# Designing a nanobody against RlpA

The target was the probable endolytic peptidoglycan transglycosylase RlpA.

Target sequence: MRRIFLISALIFLASCAPGGHQWVEYGIASWYGPGFHGRRTASGEVFDMYKLTAAHNHLPFGTIVEVTNLENGKKVTVRINDRGPHKRGRIIDLSYRAAQKIGLIGPGLARVRVRVLKWGKRP

Starting nanobody, numbered sequentially along the chain: EVQLVESGGGLVQAGGSLRLSCVASGITVEDNFIAWYRQPPGNERDWVATIYEEMIYYADSVKGRFTVSRDNAKNTLYLQMNSLEPEDTATYYCWDRDSDIWGQGTLVTVSS

In silico complex, binder last:
């Protein structure tokens, strides 16, 4: 039985000063790719499902995030180059390769932590 | 609305075969991420296999023995189960990721 995951997105901006807040978000990750491979993402970049990229609704394009699968502890670092997912409780859609690295391919969904490592330029 | 209805479960001897069906409405099996899960008696639900467009994935425990296929005209997903073992005894469910809808399940019992 799957639980509906209500998202409280706590956005913390990492600062250059010690003791600044980091941006961390918890939610459900999914993955996409086969039908979109070779098409343009929302950033205008050609989507390559074998690159470590992801879709997020709000993070600036080019932002680098660490995604931790909370169900198995595996982590992957991805660059935001697309927009989505537009489903309640879902906060990030990973490329095929990123999903592969955290064991998301078969199950299709996982609880994750998303942590900003480096902010991208605004879209 | 999305509905998924499993059928084809039953009692089978170890080494035998069984074919499960999952009939979908409100979605298309051709386009959606659909998975088979199973729940052994007294245990948590385990992922079995996934079909997503032309890609098919299997849990290690069933790889080589189970095969997913679909009939788009009937909007039906199949799970062919061969070389069944007592450990395959479970209620089998299909699940649509995008709607988060589960079927009601079909019971498979494998006797030794």
């Amino acid at each position: 039985m799957r639980r509906i995951f209500l998202i409280s997105a706590l956005i913390f901006l990492a600062s250059c000063a010690p003791g600044g807040h980091q941006w961390v978000e918890y939610g459900i990750a999914s993955w996409y790719g086969p039908g979109f491979h070779g098409r343009r993402t929302a950033s205008g970049e050609v989507f390559d499902m074998y690159k470590l990229t992801a879709a997020h609704n709000h993070l600036p394009f080019g932002t680098i995030v660490e995604v931790t699968n909370l169900e198995n502890g595996k982590k992957v670092t991805v660059r935001i180059n697309d927009r989505g997912p537009h489903k309640r409780g879902r906060i990030i859609d990973l490329s095929y390769r990123a999903a592969q690295k955290i064991g998301l391919i078969g199950p299709g969904l996982a609880r994750v932590r998303v942590r900003v490592l480096k902010w991208g330029k605004r879209p | 609305e999305v509905q998924l209805v499993e059928s084809g479960g039953g009692l089978v001897q170890a080494g035998g075969s069984l074919r499960l069906s999952c009939v979908a409405s409100g979605i298309t099996v051709e386009d959606n991420f659909i998975a088979w899960y199973r729940q052994p008696p007294g245990n948590e639900r385990d992922w079995v296999a996934t079909i997503y467009e032309e890609m098919i994935y299997y849990a290690d425990s069933v790889k080589g023995r189970f095969t997913v296929s679909r009939d788009n005209a009937k909007n039906t997903l199949y799970l062919q189960m061969n070389s069944l073992e007592p450990e395959d005894t479970a209620t089998y469910y299909c699940w649509d990721r995008d709607s988060d809808i589960w079927g009601q399940g079909t019971l498979v019992t494998v006797s030794s």

Every structure and binding outcome described here was predicted by computer, and none was measured.

Round 1. The change was Phe33His, in the binder's CDR1. In silico, affinity declined relative to the starting design, which remained the current lead. The phenylalanine had rested against the target's Trp31, Pro107 and Gly108, whereas histidine kept only Trp31, and the binder shifted. The smaller, more polar ring probably covered this nonpolar patch less well in that pose.

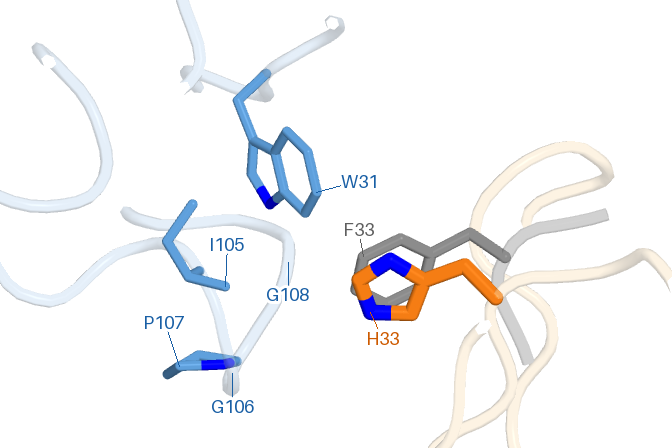
Phe33His, with the old side chain in gray, the new one in orange, and target residues including Trp31, Pro107 and Gly108 in blue. Here and below, any dashes link polar atoms that lie close in one sampled model; some don't hold up in repeat predictions, and the text doesn't count them.

Round 2. Once Arg97Leu was made in CDR3, the binder was predicted to grip more loosely than the current lead. Arginine had hydrogen-bonded to the backbone of target Trp31, bonded through its own backbone to target Arg90, and lain against target Gly108 and Leu109. Leucine merely touched Trp31. Removing a positive charge near Arg90 apparently did not repay those losses.

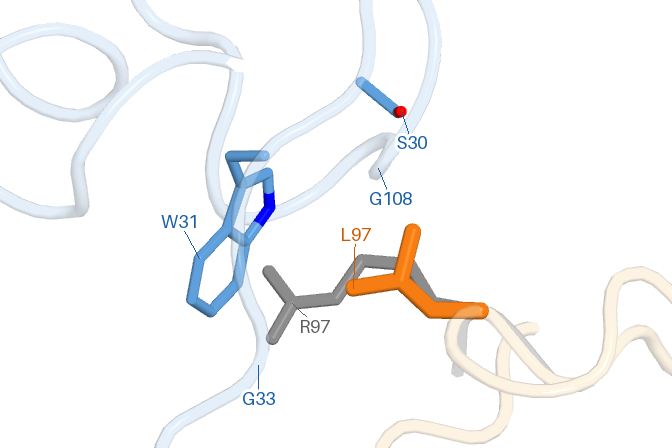
Arg97Leu near target Ser30, Trp31, Gly33 and Gly108, with the old binder laid onto the new pose.

Round 3. After Phe33Met and Arg97Val, the binder's predicted hold was far looser than the current lead's. No reliable placement on the target emerged, so the new contacts could not be read. Both original residues had engaged target Trp31 and Gly108, and replacing them together may have removed too much support from one area.

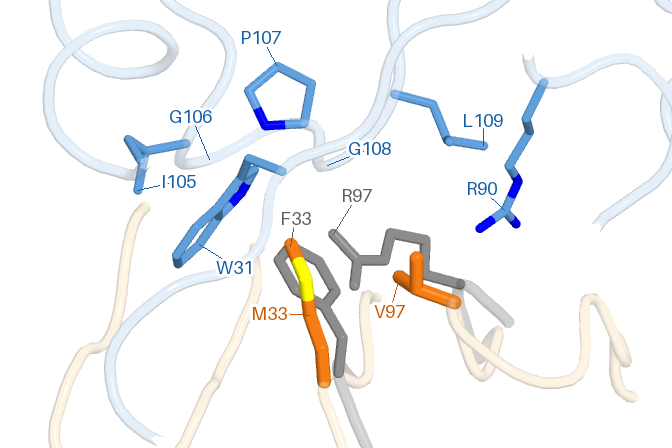
Phe33Met and Arg97Val with target Trp31, Arg90 and the Ile105 to Leu109 loop.

Round 4. Scoring Met55Glu, in CDR2, suggested poorer predicted binding than the current lead's. Methionine had nestled against the target's Pro34, Met49 and Tyr96, while glutamate reached only Pro34. A charged carboxylate was probably a poor substitute for a flexible, nonpolar side chain among these neighbours.

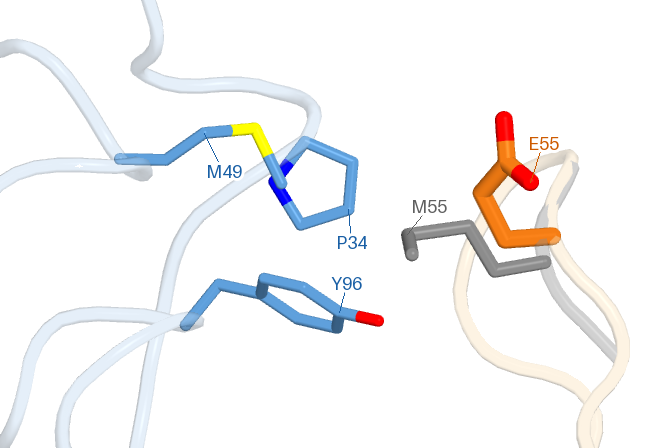
Met55Glu beside target Pro34, Met49 and Tyr96.

Round 5. With Met55Leu and Arg97Trp made together, predicted binding went down. Leucine found no lasting partner, and tryptophan leaned on target Trp31 and Gly33 without arginine's hydrogen bonds. The binder moved, and its Phe33 and Tyr52 both lost target Trp31. The bulky indole may have displaced them, although the effects of the two changes could not be separated.

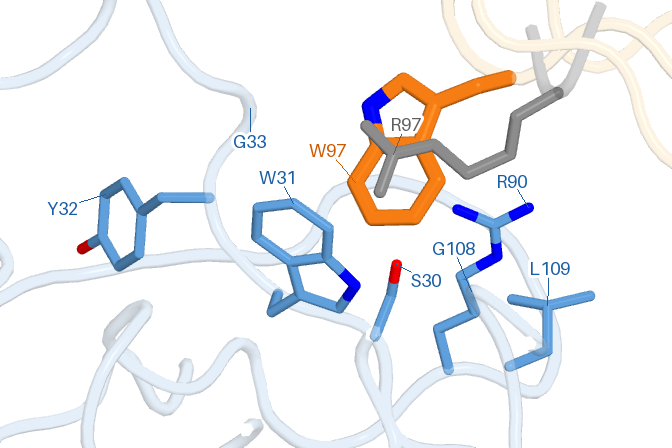
Arg97Trp among target residues including Trp31, Gly33, Arg90 and Leu109.

Round 6. The Arg97Gly variant's computed affinity fell below the current lead's. Glycine, with no side chain, kept none of arginine's contacts. The binder settled differently, gaining a salt bridge from its Asp100 to target Arg90 but losing the contact between its Tyr52 and target Trp31. Arginine thus appeared to help position the neighbouring loops too.

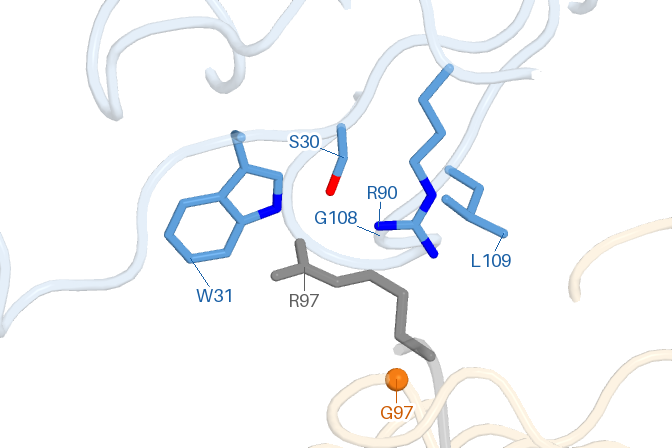
Arg97Gly with target Ser30, Trp31, Arg90, Gly108 and Leu109.

Round 7. Once Tyr57Met was made in CDR2, the binder was expected to grip about as tightly as the current lead, and the change was not kept. Tyrosine had touched target Trp31, Tyr96 and Ile105. Methionine lay against Ile105 and Gly106, while the binder's Met55 picked up Trp31. A flexible nonpolar chain seemed an adequate stand-in, perhaps with that neighbour's help.

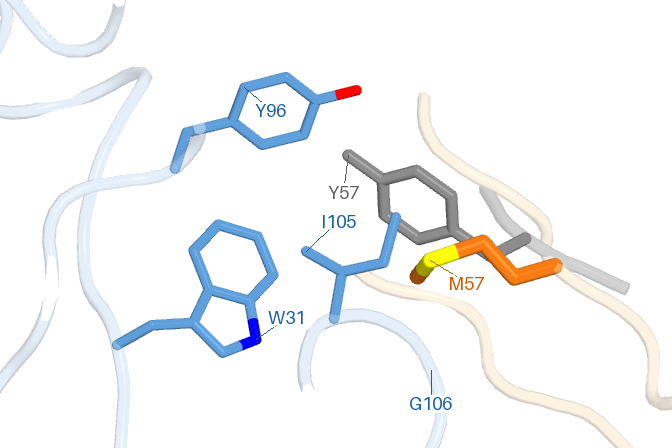
Tyr57Met beside target Trp31, Tyr96, Ile105 and Gly106.

Round 8. After Glu53Arg in CDR2, the modelled binder held on more tightly, and this variant became the current lead. Glutamate had hydrogen-bonded to the backbone of target Gly35, yet arginine made no persistent contact. Elsewhere, binder Tyr57 gained target Gly106 and binder Met55 lost target Pro34. These contacts did not clearly explain why reversing the charge helped.

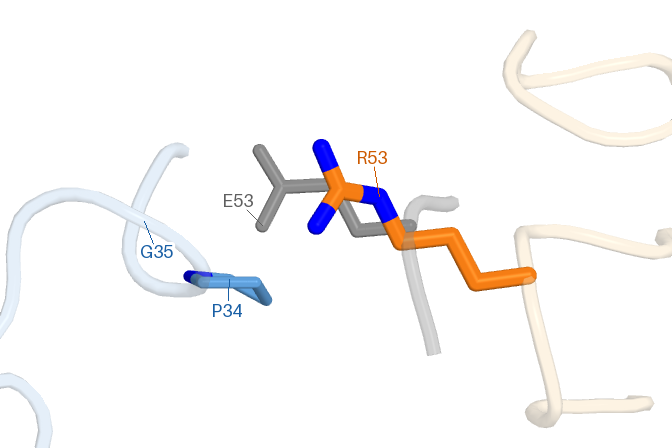
Glu53Arg near target Pro34 and Gly35.

Round 9. Scoring Arg97Leu, now alongside Arg53, suggested far poorer predicted binding than the current lead's. Leucine again offered only a nonpolar contact with target Trp31, giving up the hydrogen bonds and the reach to target Gly108 and Leu109. New contacts from binder Trp95 to Gly108 and from binder Asp100 to target Arg90 evidently did not compensate.

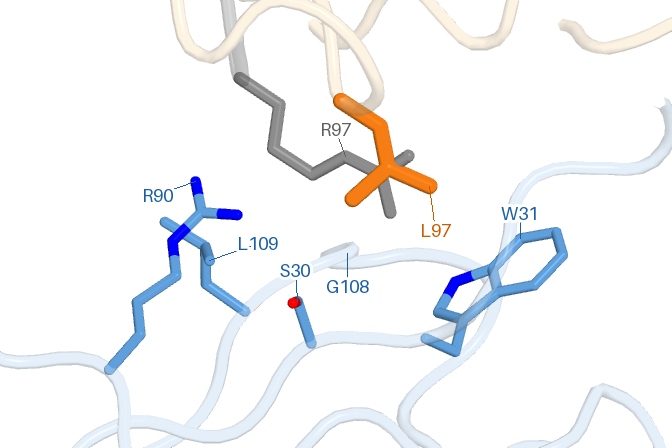
Arg97Leu with target Ser30, Trp31, Arg90, Gly108 and Leu109.

Round 10. When Tyr57Glu and Arg97Ser were combined, predicted binding dropped. In a shifted pose, glutamate kept target Gly106 but lost Ile105, a nonpolar partner ill suited to a charge. Serine bonded through its backbone to target Lys87 and Arg90 but lacked arginine's links to Trp31, Gly108 and Leu109. Either loss could have contributed.

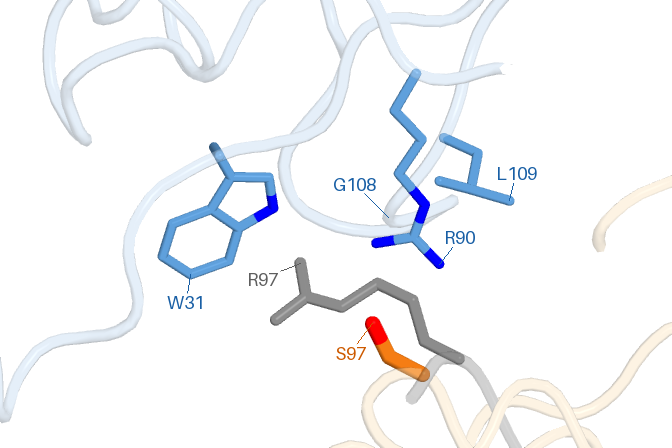
Arg97Ser with target Trp31, Arg90, Gly108 and Leu109.

Round 11. The CDR3 changes Trp95Tyr and Arg97Ser came together, and in silico, affinity declined sharply relative to the current lead. The variant's position on the target was too uncertain to assign contacts. Tryptophan and arginine had both covered target Leu109, so shrinking both plausibly left that hydrophobic side chain poorly matched.

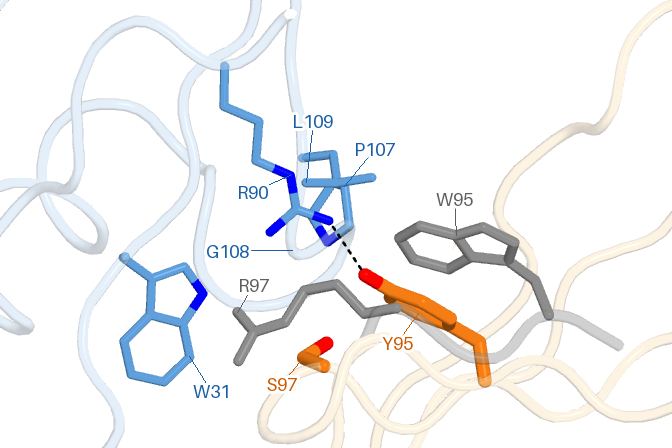
Trp95Tyr and Arg97Ser with target Trp31, Arg90, Pro107, Gly108 and Leu109.

Round 12. Once Phe33Leu in CDR1 and Asp100Trp in CDR3 were made, the predicted grip was much looser than the current lead's. Leucine retained target Trp31 but lost Gly108. Tryptophan spread across target Ile28, Ser30, Arg90 and Leu109, while the binder moved and its Arg97 lost Arg90 and Leu109. The new ring may have competed with Arg97, though neither change was tested alone.

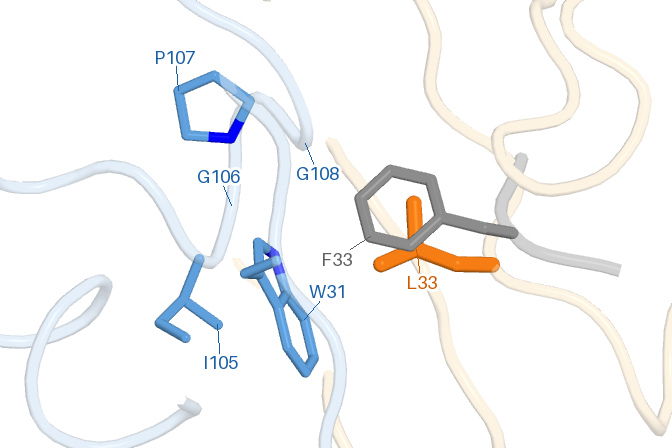
Phe33Leu beside target Trp31 and Ile105 to Gly108.

Round 13. After Phe33His in CDR1 and Asp98Phe in CDR3, the binder was predicted to hold on more tightly, and both changes joined Arg53 in the current lead. Histidine exchanged phenylalanine's packing against target Trp31 and Gly108 for hydrogen bonds to the backbone of target Ile105 and Gly106, which a phenyl ring cannot form. Position 98 lost its backbone hydrogen bond to target Lys87 and found no stable replacement, but binder Asp100 gained a salt bridge to that lysine. Histidine alone had fared worse in round 1, so its value may have depended on Phe98 or Arg53, and neither new change could take sole credit.

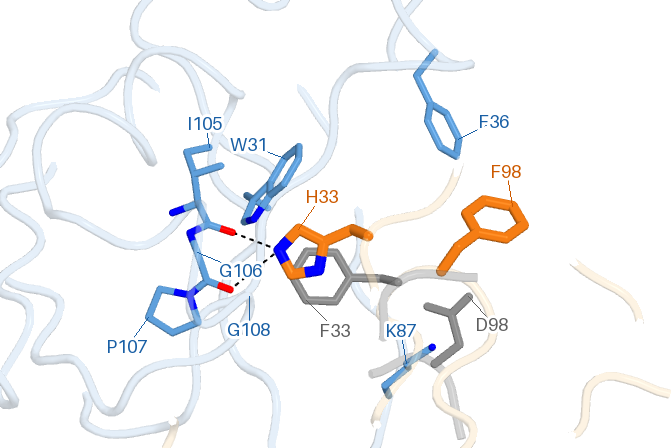
Phe33His and Asp98Phe with target residues including Trp31, Lys87, Ile105 and Gly106.

Round 14. Scoring Tyr57His pointed to far poorer predicted binding than the current lead's. Tyrosine had covered target Ile105 and Gly106, whereas histidine held neither. The binder shifted, and its Tyr52 came away from target Trp31. Since methionine had been tolerated earlier, this position seemed to need nonpolar reach more than an aromatic ring as such.

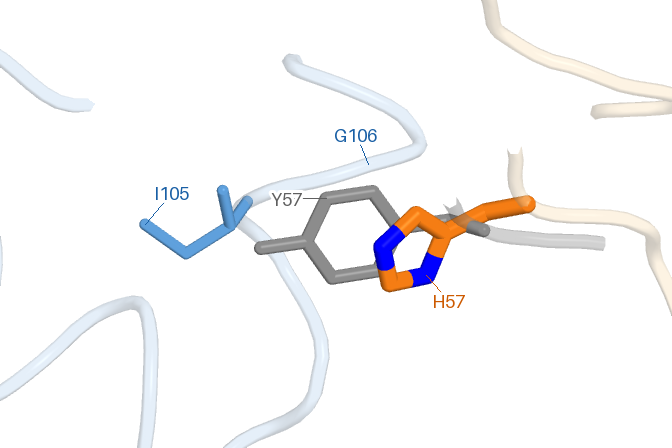
Tyr57His beside target Ile105 and Gly106.

Round 15. With Thr28Asp and His33Tyr made in CDR1, predicted binding went down. Position 28 had no regular partner before or after. Tyrosine preserved the hydrogen bonds to the backbone of target Ile105 and Gly106 and also bonded to Gly108, but binder Thr50 lost its packing against Gly106 and binder Tyr52 lost target Trp31. The larger ring may have unsettled its neighbours, although an effect of the aspartate could not be excluded.

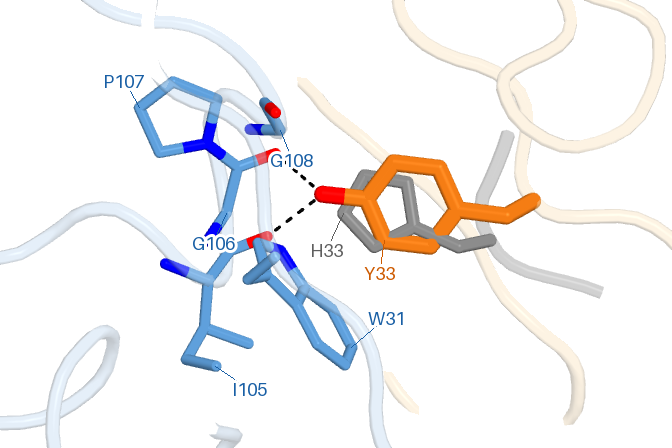
His33Tyr with target Trp31 and Ile105 to Gly108.

Round 16. Ile34Leu, also in CDR1, lowered computed affinity relative to the current lead. Neither side chain consistently touched the target, yet binder Tyr52 lost target Trp31 and binder Tyr57 lost target Ile105. The effect was presumably indirect, with the different branching altering how the binding loops were supported.

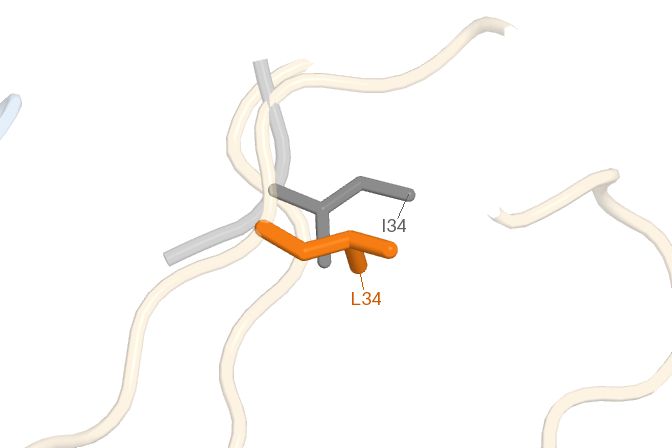
Ile34Leu, with no target residue near enough to be drawn.

Round 17. Once Met55Glu was made in the current lead, the expected grip was about the same, and methionine was retained. It had only grazed target Tyr96, and glutamate formed a hydrogen bond to that residue. The contrast with round 4 probably arose because methionine now had little packing left to lose.

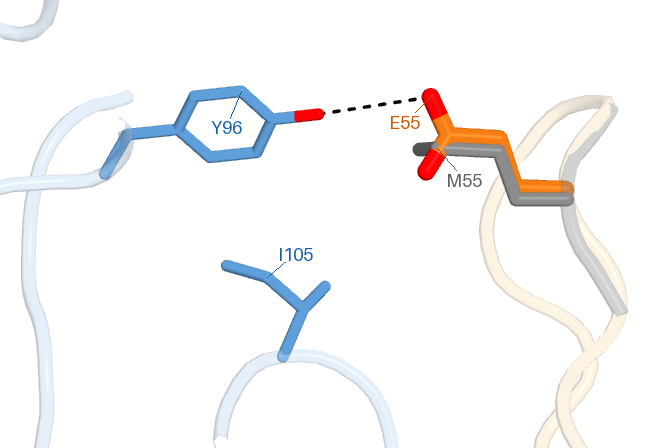
Met55Glu near target Tyr96 and Ile105.

Round 18. After Thr50Gln in CDR2 and Trp95Leu in CDR3, the modelled hold was far weaker than the current lead's, and no dependable bound arrangement was found. Threonine had fitted against target Gly106 and hydrogen-bonded to its backbone, while tryptophan had covered target Gly108 and Leu109. Lengthening one side chain and shrinking the other may have spoiled the fit along this loop.

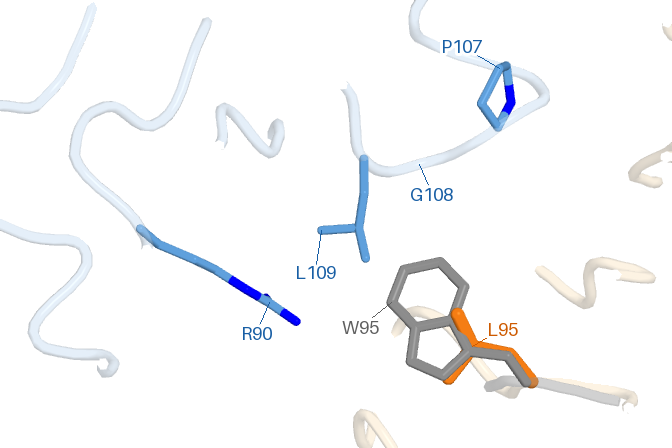
Trp95Leu near target Arg90 and Pro107 to Leu109, with the variant laid onto the earlier design's pose.

Round 19. When Thr50Asp and Tyr57Leu were made in CDR2, predicted binding fell steeply, leaving the current lead in place. The variant could not be placed with confidence. Both original residues had met target Gly106, and tyrosine had also met Ile105. Burying a carboxylate against that loop could have been costly, but its share of the loss was not isolated.

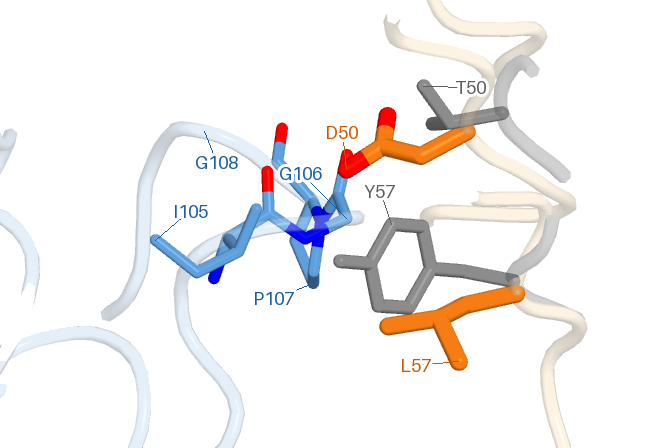
Thr50Asp and Tyr57Leu near target Ile105 to Gly108, with the variant laid onto the earlier design's pose.

The best design was the one from round 13, carrying Phe33His, Glu53Arg and Asp98Phe. It was predicted to bind far better than the starting nanobody, with a confidently modelled interface.

Final sequence: EVQLVESGGGLVQAGGSLRLSCVASGITVEDNHIAWYRQPPGNERDWVATIYREMIYYADSVKGRFTVSRDNAKNTLYLQMNSLEPEDTATYYCWDRFSDIWGQGTLVTVSS

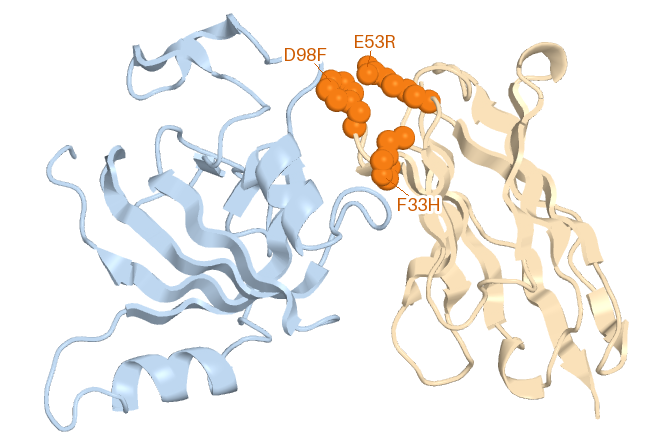
The whole final complex, with the target in pale blue, the binder in pale orange, and the side chains changed by Phe33His, Glu53Arg and Asp98Phe as orange spheres.

The predictions favored a binder that enclosed the target's Ile105 to Leu109 loop with both backbone hydrogen bonds and nonpolar cover. On the binder, His33, Thr50 and framework Tyr37 supplied the hydrogen bonds, while Tyr57, Trp95 and framework Trp47 supplied the cover. Position 57 suited a long, largely nonpolar side chain, either tyrosine or, in the starting design, methionine. Histidine at 33 was favored only in the company of Arg53 and Phe98, neither of which steadily touched the target.

Beside that loop, the predictions favored holding target Trp31 with the binder's aromatic Tyr52 and with Arg97, whose long, hydrogen-bonding side chain reached the target backbone. Binder Asp100 provided a negative charge for target Lys87 and Arg90. The changes to avoid, on this computed evidence, were replacing Arg97, putting a short polar ring at 57, putting a charge at 55 while it was well packed, and disturbing Ile34 behind the interface. Replacements of Thr50, Trp95 and Asp100 were tested only in pairs, but those predictions favored keeping a small hydroxyl side chain, a broad aromatic ring and an acid, respectively.